How a nanobody's side chains met one face of an IS200-like transposase domain

The surface at issue is a patch on a transposase IS200-like domain-containing protein from Eubacteriales. One side is built from two helices, which present Ser31, Ile34, Leu37, Asn38 and Lys41 from the first and Ala142, Glu143, Tyr145 and Ala146 from the second. Loops complete it with Glu137, Thr148, Glu150, Ile258, Phe259 and Arg262. The patch is therefore mixed: greasy spots, several acidic residues, and a few basic ones.

The binder is a nanobody, a single antibody domain that grips mainly through three loops, CDR1, CDR2 and CDR3. Its residues are numbered sequentially along the chain shown. Structures and binding effects here all come from computation, not experiment, and may be mistaken.

Target sequence: MPRKNRRESGTEVYHVIARGNNKEKIFEKNSDKIAFLNILKKRQADYLTEIYAYCVMSNHIHIMMKAKYDILPRFMQRINSTYAEYYNAKYDRTGHVFQGRYYSDCVESEEYYWCCLRYIHNNPVKINLAAHPFDYEFSSAAEYYAETAELIDEGSYNMLRTRFPNPEDFWGFHRLFEEKSFLDTVEDERLHNYERVRILVQKYMFEKQIEDIQIVLTVRKIRREFFVTCMQDTGLSERKIENILKTECKGVRPLHSIFVERT
Starting nanobody: QVQLVESGGGLVQPGGSLRLSCAASGFIFRKAPFYWVRQAPGKGPEWLSHMLPGGGTTKYTDSVKGRFTISRDNAKNTLYLQMNSLKPDDTAVYYCVARETLYSLEEYWGQGTQVTVSS

Predicted starting complex, target first:
């Protein structure tokens, strides 16, 4: 069976996306995102790859990285399989966690590099998980801002300081409208709606001391109060919110924990 | 040995202000994400605010947004919560919580400091 060959980048820099099967959530808790980032950090050293940007969303990941053409597939297979073993063991599952092949695109200019970095960092903002990219702790935006040098390649900080000698310009750069087209497409809008509604219902359940999401769906006064708020915040229809709650928020718990149990 | 010690709690009248402090030791302060959490009698813990490394990234729960301000002083290894326009509903034990880095799973909690808002 012939496979579509990925284009080799002249700079060895790629924008990479890996997604869950059937666009399902593959990072259930914040601790799962941290587990993935630790796998990424360890395997970066093993394969001598350089990470320039990343973002871990509930059902997919973005990475901008430098790797030799023949190394990139092996690196991605290793991190995905290591994470799949972790996830399956934790949630008592078998089978694949990630959808088939990862997607990649070449990063072959400095202009595209910075626009791609901004795009990756703004994924949480697009779904209102954060007001600014620096507010999302599972992306490289927070690491760049703090200059902590945990996962991001040290040379990238030198590039940052050269391009943005004034740190306020880097902050403002993330607010600019994105005019370039990237790999991540229409499917991300649907996922973003799922995440927005889930966060809202978890906060509502916590504030109202509701432990069972069925109460939000079935008790008339509670349902009306939540749906009015959710429709105002998201712009989604009542029918669309109900479908998301029934399909994507099954068994959802209130937002109690500051880290380990947050989604 | 990680250690977080809260101070600055007490009794205050409605509309008043308090500043909580959290002195931290046993880890590299500037690399740590920090959180303020409160627990009112008979309720579960409520996440109030967090500050990611670098000091510029803050997030607040709706019930305190606009009234509370999280800040840090990296030179003094101290996290702060400035609480203004206090209400009786703000009565709780307030905890400072930290993770050592963005990649650490373990949460370290202080002993907490009591804040009581009443006339």
């Amino acid at each position: 069976m012939p496979r579509k060959n990925r284009r080799e980048s002249g700079t060895e820099v790629y924008h990479v996306i890996a997604r869950g099967n059937n666009k399902e959530k593959i990072f259930e808790k914040n601790s799962d995102k941290i587990a993935f980032l630790n796998i990424l950090k360890k395997r970066q050293a093993d394969y001598l790859t350089e990470i320039y940007a990343y973002c871990v969303m509930s059902n997919h990941i973005h990475i901008m990285m430098k790797a030799k053409y023949d190394i990139l597939p092996r690196f991605m297979q290793r991190i995905n399989s290591t994470y799949a073993e972790y996830y399956n063991a934790k949630y008592d599952r078998t089978g694949h966690v990630f959808q088939g092949r990862y997607y990649s695109d070449c990063v072959e200019s400095e202009e595209y590099y910075w626009c791609c970095l901004r795009y990756i960092h703004n994924n949480p903002v697009k779904i209102n998980l954060a007001a600014h990219p620096f507010d999302y702790e599972f992306s490289s935006a927070a690491e760049y801002y703090a200059e902590t040098a945990e996962l991001i390649d040290e040379g990238s900080y030198n590039m940052l300081r050269t391009r943005f000698p004034n740190p306020e310009d880097f902050w403002g750069f993330h607010r600019l409208f994105e005019e370039k087209s990237f790999l991540d497409t229409v499917e991300d809008e649907r996922l973003h709606n799922y995440e927005r509604v889930r966060i809202l219902v978890q906060k509502y359940m916590f504030e109202k001391q509701i432990e069972d999401i069925q109460i939000v769906l079935t008790v008339r006064k509670i349902r009306r109060e939540f749906f009015v708020t959710c429709m105002q915040d998201t712009g989604l229809s009542e029918r669309k919110i109900e479908n998301i709650l029934k399909t994507e928020c099954k068994g959802v718990r209130p937002l109690h924990s500051i880290f380990v149990e947050r989604t | 040995q990680v250690q977080l010690v809260e101070s600055g709690g007490g009794l205050v009248q409605p509309g008043g202000s308090l500043r909580l402090s959290c002195a931290a030791s046993g880890f590299i302060f500037r690399k740590a994400p920090f959180y303020w959490v409160r627990q009112a009698p008979g309720k579960g813990p409520e996440w109030l605010s967090h500050m990611l490394p670098g000091g510029g990234t803050t997030k607040y729960t709706d019930s305190v947004k606009g009234r509370f301000t999280i800040s840090r002083d990296n030179a003094k290894n101290t996290l702060y919560l400035q609480m203004n326009s206090l209400k009786p509903d703000d009565t709780a034990v307030y905890y400072c919580v930290a993770r050592e880095t963005l990649y650490s799973l373990e949460e370290y909690w202080g002993q907490g400091t009591q804040v009581t808002v009443s006339s």

In the starting model, Lys31 in CDR1 formed a salt bridge with target Glu150, and Arg99 in CDR3 formed one with target Glu137. Tyr103 and Leu105, also in CDR3, lay along the first helix. This design was the first baseline.

Step 1. The substitutions were R30Y + R99K + S104G. Arg30, in CDR1, only grazed target Ala146, Glu147 and Thr148; Arg99 held its salt bridge with Glu137; Ser104, in CDR3, had no lasting contact. The variant ranked worse than the baseline, which was kept. The model gave no trustworthy placement for it, so contacts cannot explain the result. Lysine keeps arginine's positive charge, so loss of charge at 99 is not an obvious cause.

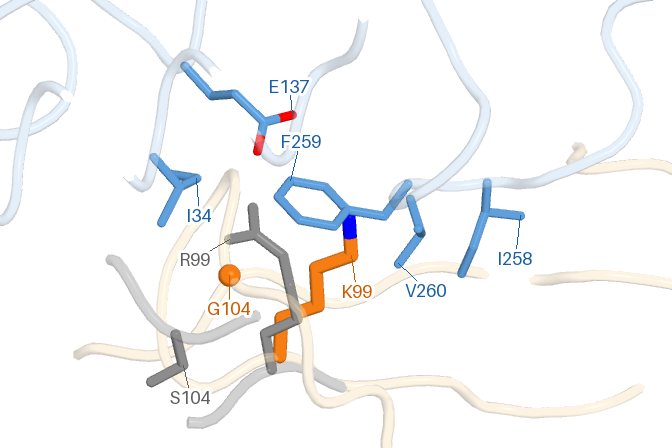
Close-up of R99K and S104G, with the variant laid onto the earlier design's pose, showing old side chains in gray, new ones in orange and target residues Ile34, Glu137, Ile258, Phe259 and Val260 in blue. Here and below, any dashes link polar atoms that lie close in one sampled model; only those that persist from model to model count as bonds in the text.

Step 2. H50R + T101G changed one residue in CDR2 and one in CDR3. His50 made slight contact with target Asp135 and Arg262, and Thr101 with Glu150. The new version was predicted to bind more tightly and became the baseline. Arg50 formed a salt bridge with Glu137 and a hydrogen bond to the backbone of Asp135, while Gly101 still just touched Glu150. A positive side chain probably suits this acidic corner, although Lys31 lost its salt bridge with Glu150 in the same model.

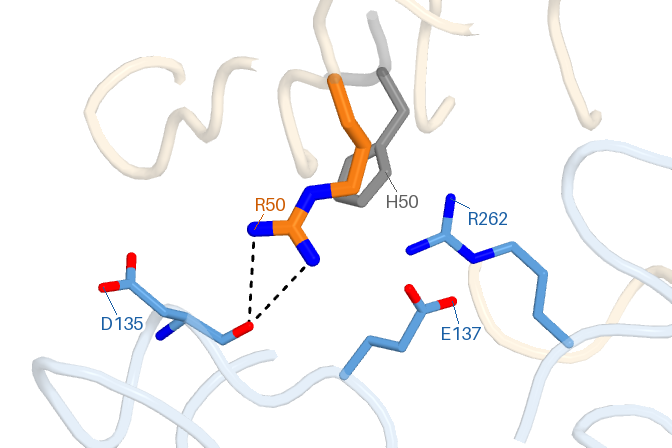
Close-up of H50R with target residues Asp135, Glu137 and Arg262.

Step 3. P53K + L105D came next. Pro53, in CDR2, rested on target Thr148; Leu105, in CDR3, sat against Ser31 and Ile34. Predicted affinity was far lower, and the baseline stayed. With no dependable pose, the cause remains open, but a charged aspartate would be expected to fit poorly beside greasy Ile34.

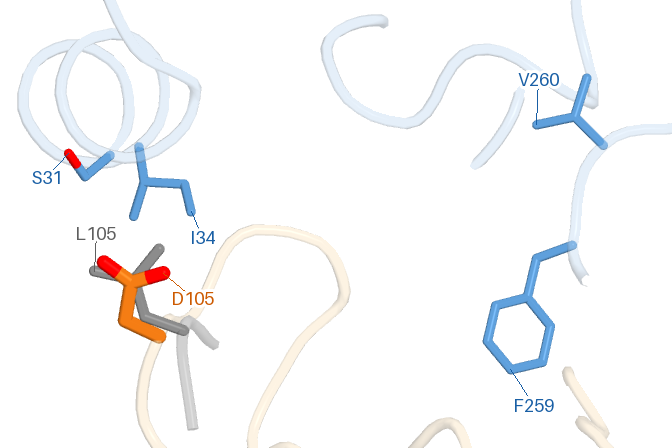
Close-up of L105D with target residues Ser31, Ile34, Phe259 and Val260.

Step 4. Y103L + L105I + E107Y altered three CDR3 positions. Tyr103 lay against target Leu37, Asn38, Glu150 and Leu151 and hydrogen-bonded to target Tyr54. Leu105 covered Ser31 and Ile34, and Glu107 hydrogen-bonded to Ser257 and to the backbone of Phe259. The trio was predicted to strengthen binding, so all three were carried forward. Leu103 kept Leu37, Asn38 and Glu150, added Lys41, and made a hydrogen bond from its own backbone to Asn38. Ile105 stayed on Ile34, and Tyr107 moved to Val260. Greasy side chains at 103 and 105 plausibly match Leu37 and Ile34, but the three effects cannot be separated.

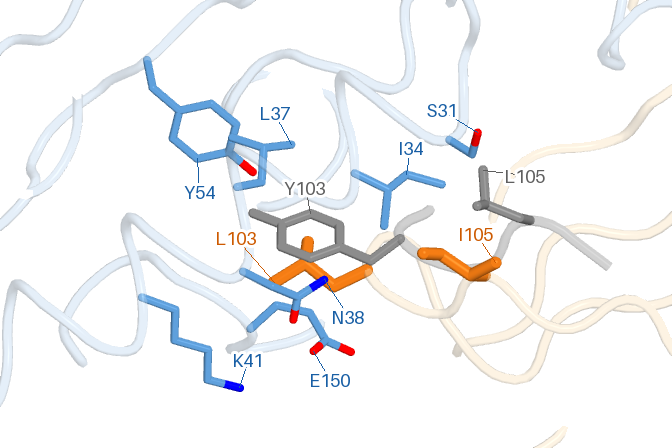
Close-up of Y103L and L105I with target residues Ser31, Ile34, Leu37, Asn38, Lys41, Tyr54 and Glu150.

Step 5. L52R + L103Y + I105L combined a CDR2 substitution with a return to the starting residues at 103 and 105. Leu52 lay on target Asp135 and Glu137, Leu103 on the Leu37 to Lys41 stretch and Glu150, and Ile105 on Ile34. The variant ranked far worse, and the baseline was unchanged. No reliable pose emerged. Arginine's charge should have suited the acidic pair near 52, so simple charge matching does not account for the drop.

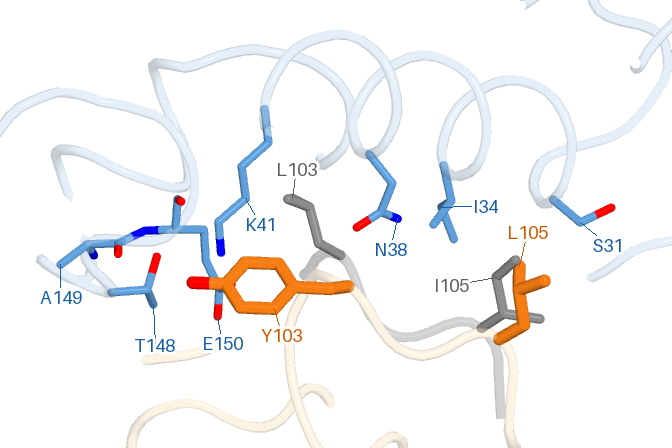
Close-up of L103Y and I105L, with the variant laid onto the earlier design's pose, and target residues Ser31, Ile34, Asn38, Lys41, Thr148, Ala149 and Glu150.

Step 6. P33V + G56Y + Y107E touched all three loops. Pro33 in CDR1 had no steady contact, Gly56 in CDR2 brushed target Tyr145, and Tyr107 in CDR3 covered Val260. The result is expected to be a stronger binder, and it became the baseline. Tyr56 now lay against both Tyr145 and Trp171, Glu107 formed a salt bridge with Arg262, and Val33 grazed Glu137. Tyr35 gained a hydrogen bond to Arg262, while Arg50 lost its salt bridge with Glu137. An aromatic ring beside two others and a negative charge beside a positive one are both sensible pairings, though neither was isolated.

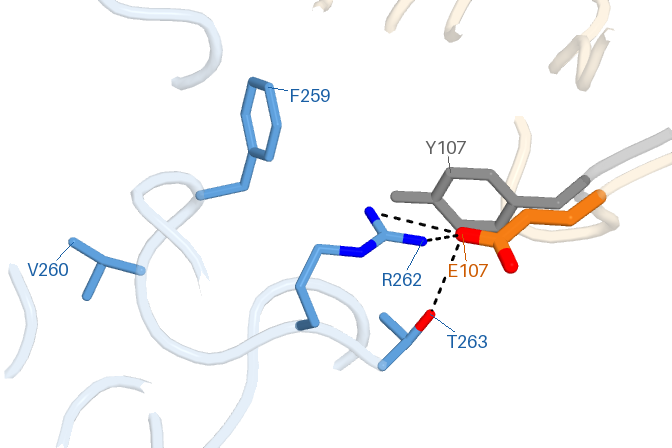
Close-up of Y107E with target residues Phe259, Val260, Arg262 and Thr263.

Step 7. R30F + Y35V + G54F was tried on that design. Arg30 hydrogen-bonded to the backbone of target Ala146, Tyr35 both hydrogen-bonded to and lay against Arg262, and Gly54 in CDR2 skimmed Ala146. Binding was predicted to be far weaker, so the baseline held. The whole pose shifted: Phe30 lost steady contact, Val35 moved onto Phe259, Phe54 pressed on Ala146, and the Glu107 salt bridge with Arg262 disappeared. Valine cannot replace tyrosine's side-chain hydrogen bond, which may be part of the loss.

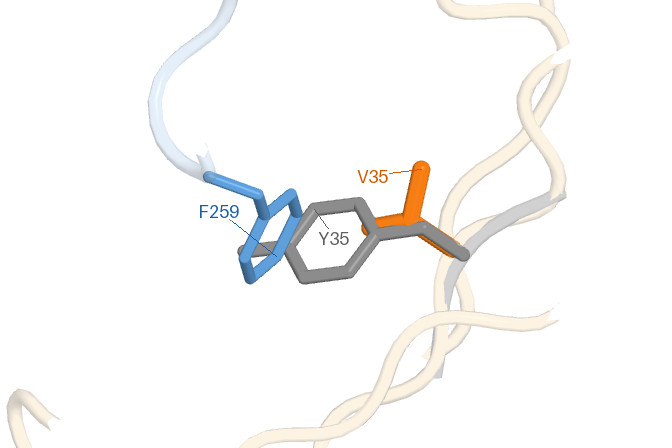
Close-up of Y35V, with the old binder laid onto the new pose, and target residue Phe259.

Step 8. Y56R + L102I + L103R replaced Tyr56, which lay on target Tyr145 and Trp171; Leu102, which covered Ala142 and Glu143; and Leu103 on the first helix. The variant ranked worse and was not carried forward. This happened despite new salt bridges, Arg56 with Glu168 and Arg103 with Glu150. Ile102 moved to Glu150. One possible cost is that Arg103 also sat against Lys41, which carries the same charge.

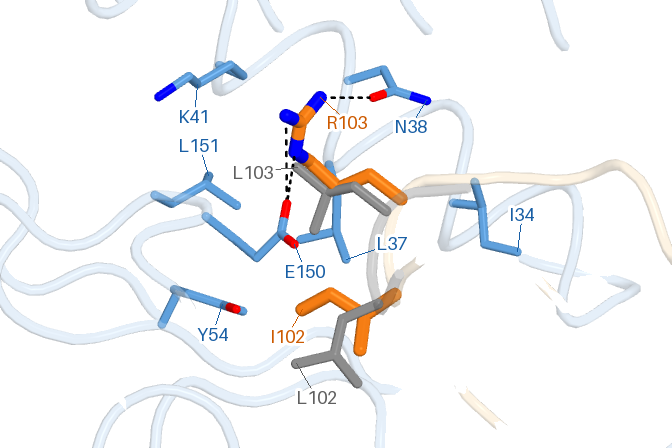
Close-up of L103R and L102I with target residues Ile34, Leu37, Asn38, Lys41, Tyr54, Glu150 and Leu151.

Step 9. R30Y + R50K + K59F followed. Arg30 and Arg50 hydrogen-bonded to the backbones of target Ala146 and Asp135 respectively, and Arg50 also touched Phe259. Lys59 in CDR2 hydrogen-bonded to the backbone of Ile258 and lay on Ile258 and Phe259. Predicted affinity was essentially unchanged, and the baseline stayed. Tyr30 only grazed its neighbors, Lys50 formed a salt bridge with Glu137, and Phe59 rested on Asp135 and Phe259. The lost hydrogen bonds may have been offset by the new charge pairing and aromatic contact.

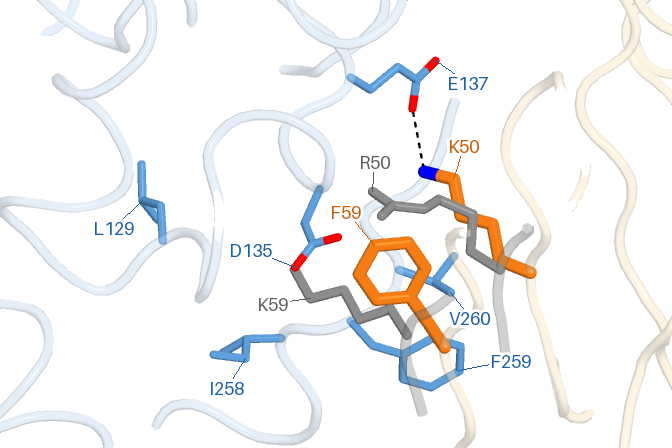
Close-up of R50K and K59F with target residues Leu129, Asp135, Glu137, Ile258, Phe259 and Val260.

Step 10. L103Y + E107Y exchanged Leu103, seated on target Leu37, Asn38, Lys41 and Glu150, and Glu107, paired with Arg262. The variant is expected to be a weaker binder, and the baseline was retained. Tyr103 actually gained contacts, including hydrogen bonds to Tyr54 and Glu143. Tyr107, however, went to Val260, giving up the salt bridge, and Tyr35 lost its hydrogen bond to Arg262. The weakened hold on Arg262 is a likely contributor.

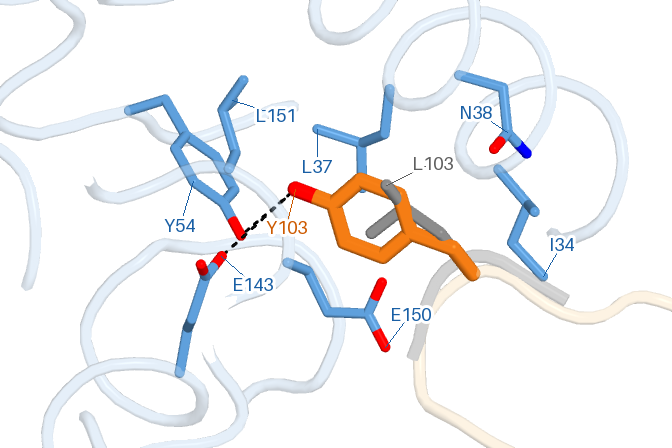
Close-up of L103Y with target residues Ile34, Leu37, Asn38, Tyr54, Glu143, Glu150 and Leu151.

Step 11. R50Y + K59L + R99H removed three basic residues. Arg50 and Lys59 hydrogen-bonded to the backbones of target Asp135 and Ile258, and Arg99 held its salt bridge with Glu137. Predicted affinity was far lower, leaving the baseline in place. The binder settled in a different pose, with Tyr50 on Phe206 and Leu255, Leu59 on Lys203, Phe206 and Glu207, and His99 barely reaching His256. Losing positive charge opposite Glu137 may have helped dislodge it.

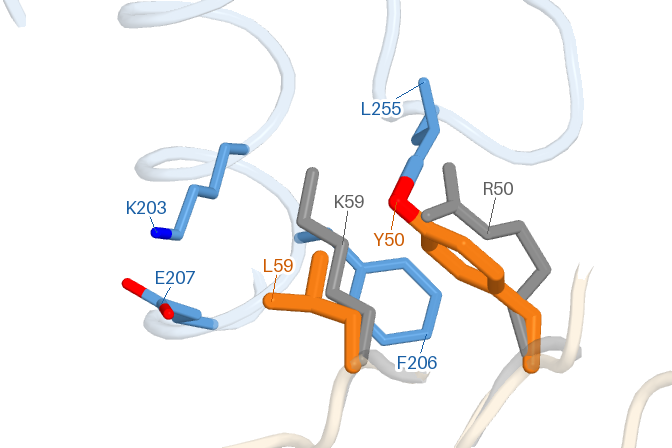
Close-up of K59L and R50Y, with the old binder laid onto the new pose, and target residues Lys203, Phe206, Glu207 and Leu255.

Step 12. L52W + P53L + G54Y enlarged three neighbors in CDR2. Leu52 lay on target Asp135 and Glu137, Pro53 on Thr148, and Gly54 skimmed Ala146. The trio ranked far worse, and the baseline survived. No credible pose was produced; crowding by the added bulk is possible but unproven.

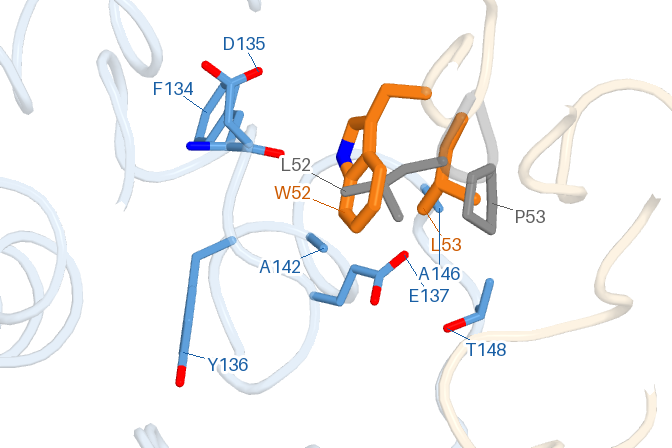
Close-up of L52W and P53L with target residues Phe134, Asp135, Tyr136, Glu137, Ala142, Ala146 and Thr148.

Step 13. P53L + L103A changed Pro53 on target Thr148 and Leu103 on the first helix. It was predicted to weaken binding, so neither substitution was kept. Leu53 shifted to Ala142 and Glu143. Ala103 kept Leu37 and Lys41, with backbone hydrogen bonds to Asn38 and Glu150, but its short side chain probably filled less of the space that leucine had occupied.

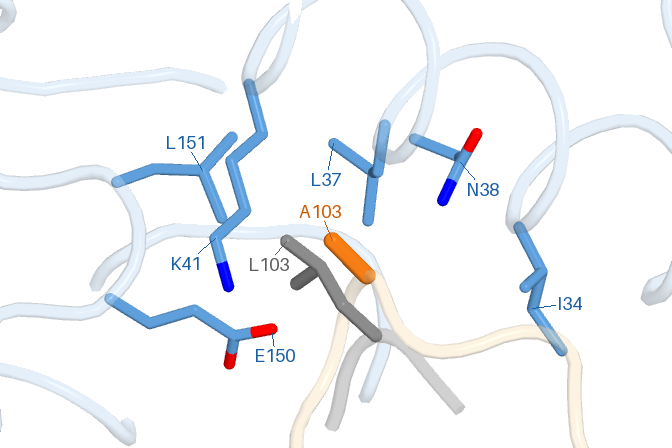
Close-up of L103A with target residues Ile34, Leu37, Asn38, Lys41, Glu150 and Leu151.

Step 14. R50S + G101R + L103I replaced Arg50, bonded to the backbone of target Asp135; Gly101, just touching Glu150; and Leu103 on the first helix. The variant ranked worse, and the baseline remained. Ser50 kept only Phe259. Arg101 reached Glu150 but came close to Lys41, a like charge that may have cost something. Ile103 kept most of leucine's contacts, exchanging Lys41 for Leu151.

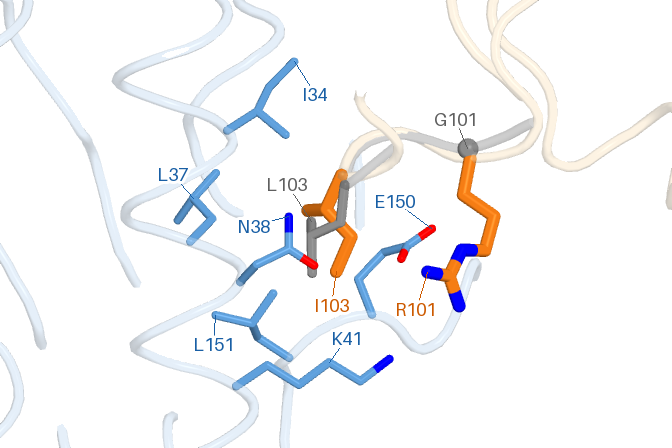
Close-up of L103I and G101R with target residues Ile34, Leu37, Asn38, Lys41, Glu150 and Leu151.

Step 15. V33A + S104R altered two residues at the fringe: Val33 grazed target Glu137, and Ser104 grazed Ile34. Binding was nevertheless predicted to be much weaker, and the baseline stood. Ala33 lost its slight contact, Arg104 still only brushed Ile34, and Arg30 gained a hydrogen bond to the backbone of Glu147. These small changes do not explain so large a drop.

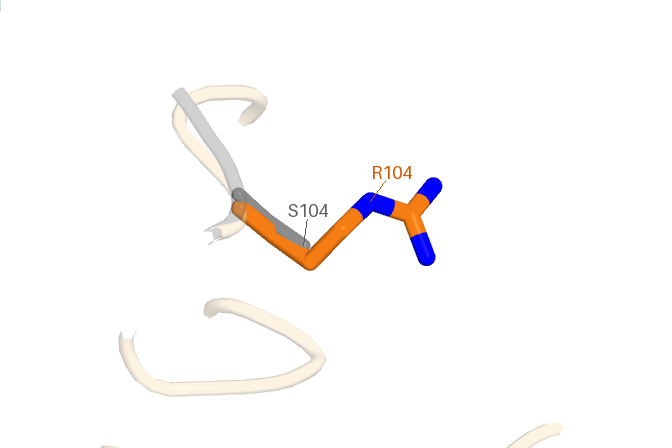
Close-up of S104R, with no target residue near enough to be drawn.

Step 16. Y35F + G54D + Y56G replaced Tyr35, bonded to target Arg262; Gly54, near Ala146; and Tyr56, on Tyr145 and Trp171. Predicted affinity was lower, and the baseline was kept. Phe35 still lay on Arg262 but, lacking a hydroxyl, could not hydrogen-bond to it. Asp54 touched Tyr145 and Ala146, while Gly56 had no steady contact. Losing polar and aromatic contacts together may explain the decline.

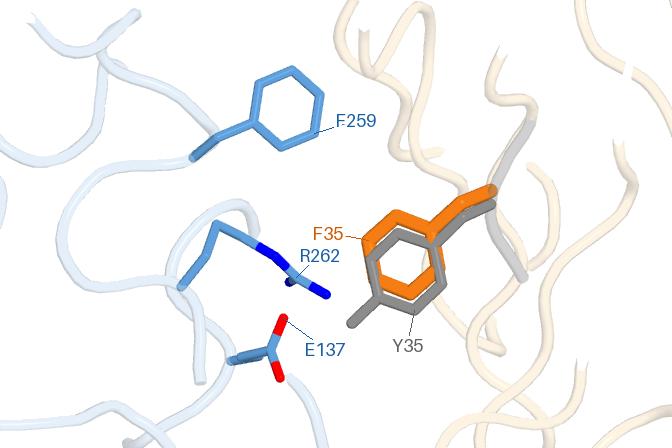
Close-up of Y35F with target residues Glu137, Phe259 and Arg262.

Step 17. R30S + G101L + L102I replaced Arg30, bonded to the backbone of target Ala146; Gly101, beside Glu150; and Leu102, on Ala142 and Glu143. The variant ranked far worse, and the baseline was unchanged. Ser30 lost steady contact, perhaps because it is too short. Leu101 lay on Glu150, and Ile102 on Glu137 and Ala142, so added contacts did not rescue the design.

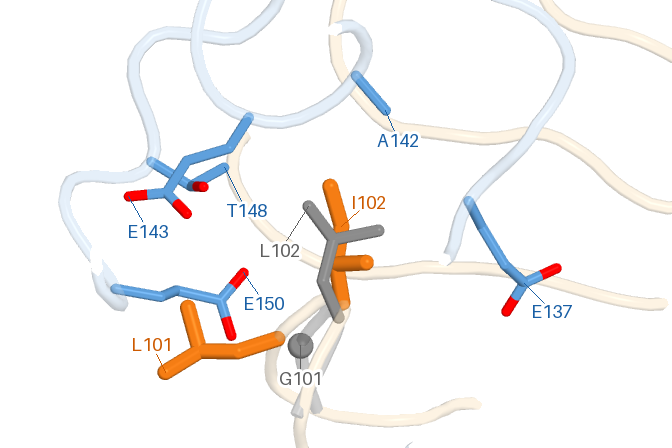
Close-up of L102I and G101L with target residues Glu137, Ala142, Glu143, Thr148 and Glu150.

The best design overall was therefore the one from step 6, predicted to bind far more tightly than the start. It differs by P33V + H50R + G56Y + T101G + Y103L + L105I; position 107 returned to its original glutamate.

Final nanobody: QVQLVESGGGLVQPGGSLRLSCAASGFIFRKAVFYWVRQAPGKGPEWLSRMLPGGYTTKYTDSVKGRFTISRDNAKNTLYLQMNSLKPDDTAVYYCVAREGLLSIEEYWGQGTQVTVSS

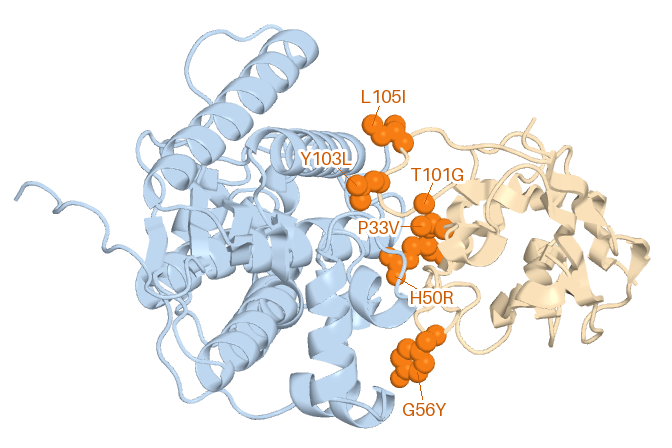
The whole final complex, with the target in pale blue, the binder in pale orange and side chains that differ from the start as orange spheres.

What this target wants from a binder, as far as the predictions go, is a greasy center with well-placed charges around it. Every step combined substitutions, so each lesson is a tendency rather than a proven effect.

Against the first helix, the predictions favor leucine at 103 and isoleucine at 105. Tyrosine, arginine, alanine and isoleucine at 103 all appeared in losing combinations, as did aspartate at 105. Leucine at 102 and 52 also looks worth keeping.

Around the acidic loop, they favor arginine at 99, facing Glu137, and a basic residue at 50, where lysine was tolerated but tyrosine and serine came with losses. Near Arg262, tyrosine at 35 and glutamate at 107 fit best, though tyrosine at 107 also featured in one improvement. Tyrosine at 56 suits Tyr145 and Trp171.

The predictions advise against extra positive charge near Lys41, large residues at 101, and replacements for Pro53 or Gly54. Positions 30 and 59 seem more forgiving, since tyrosine and phenylalanine there were neutral in one combination. Above all, more contacts did not reliably mean a better predicted binder.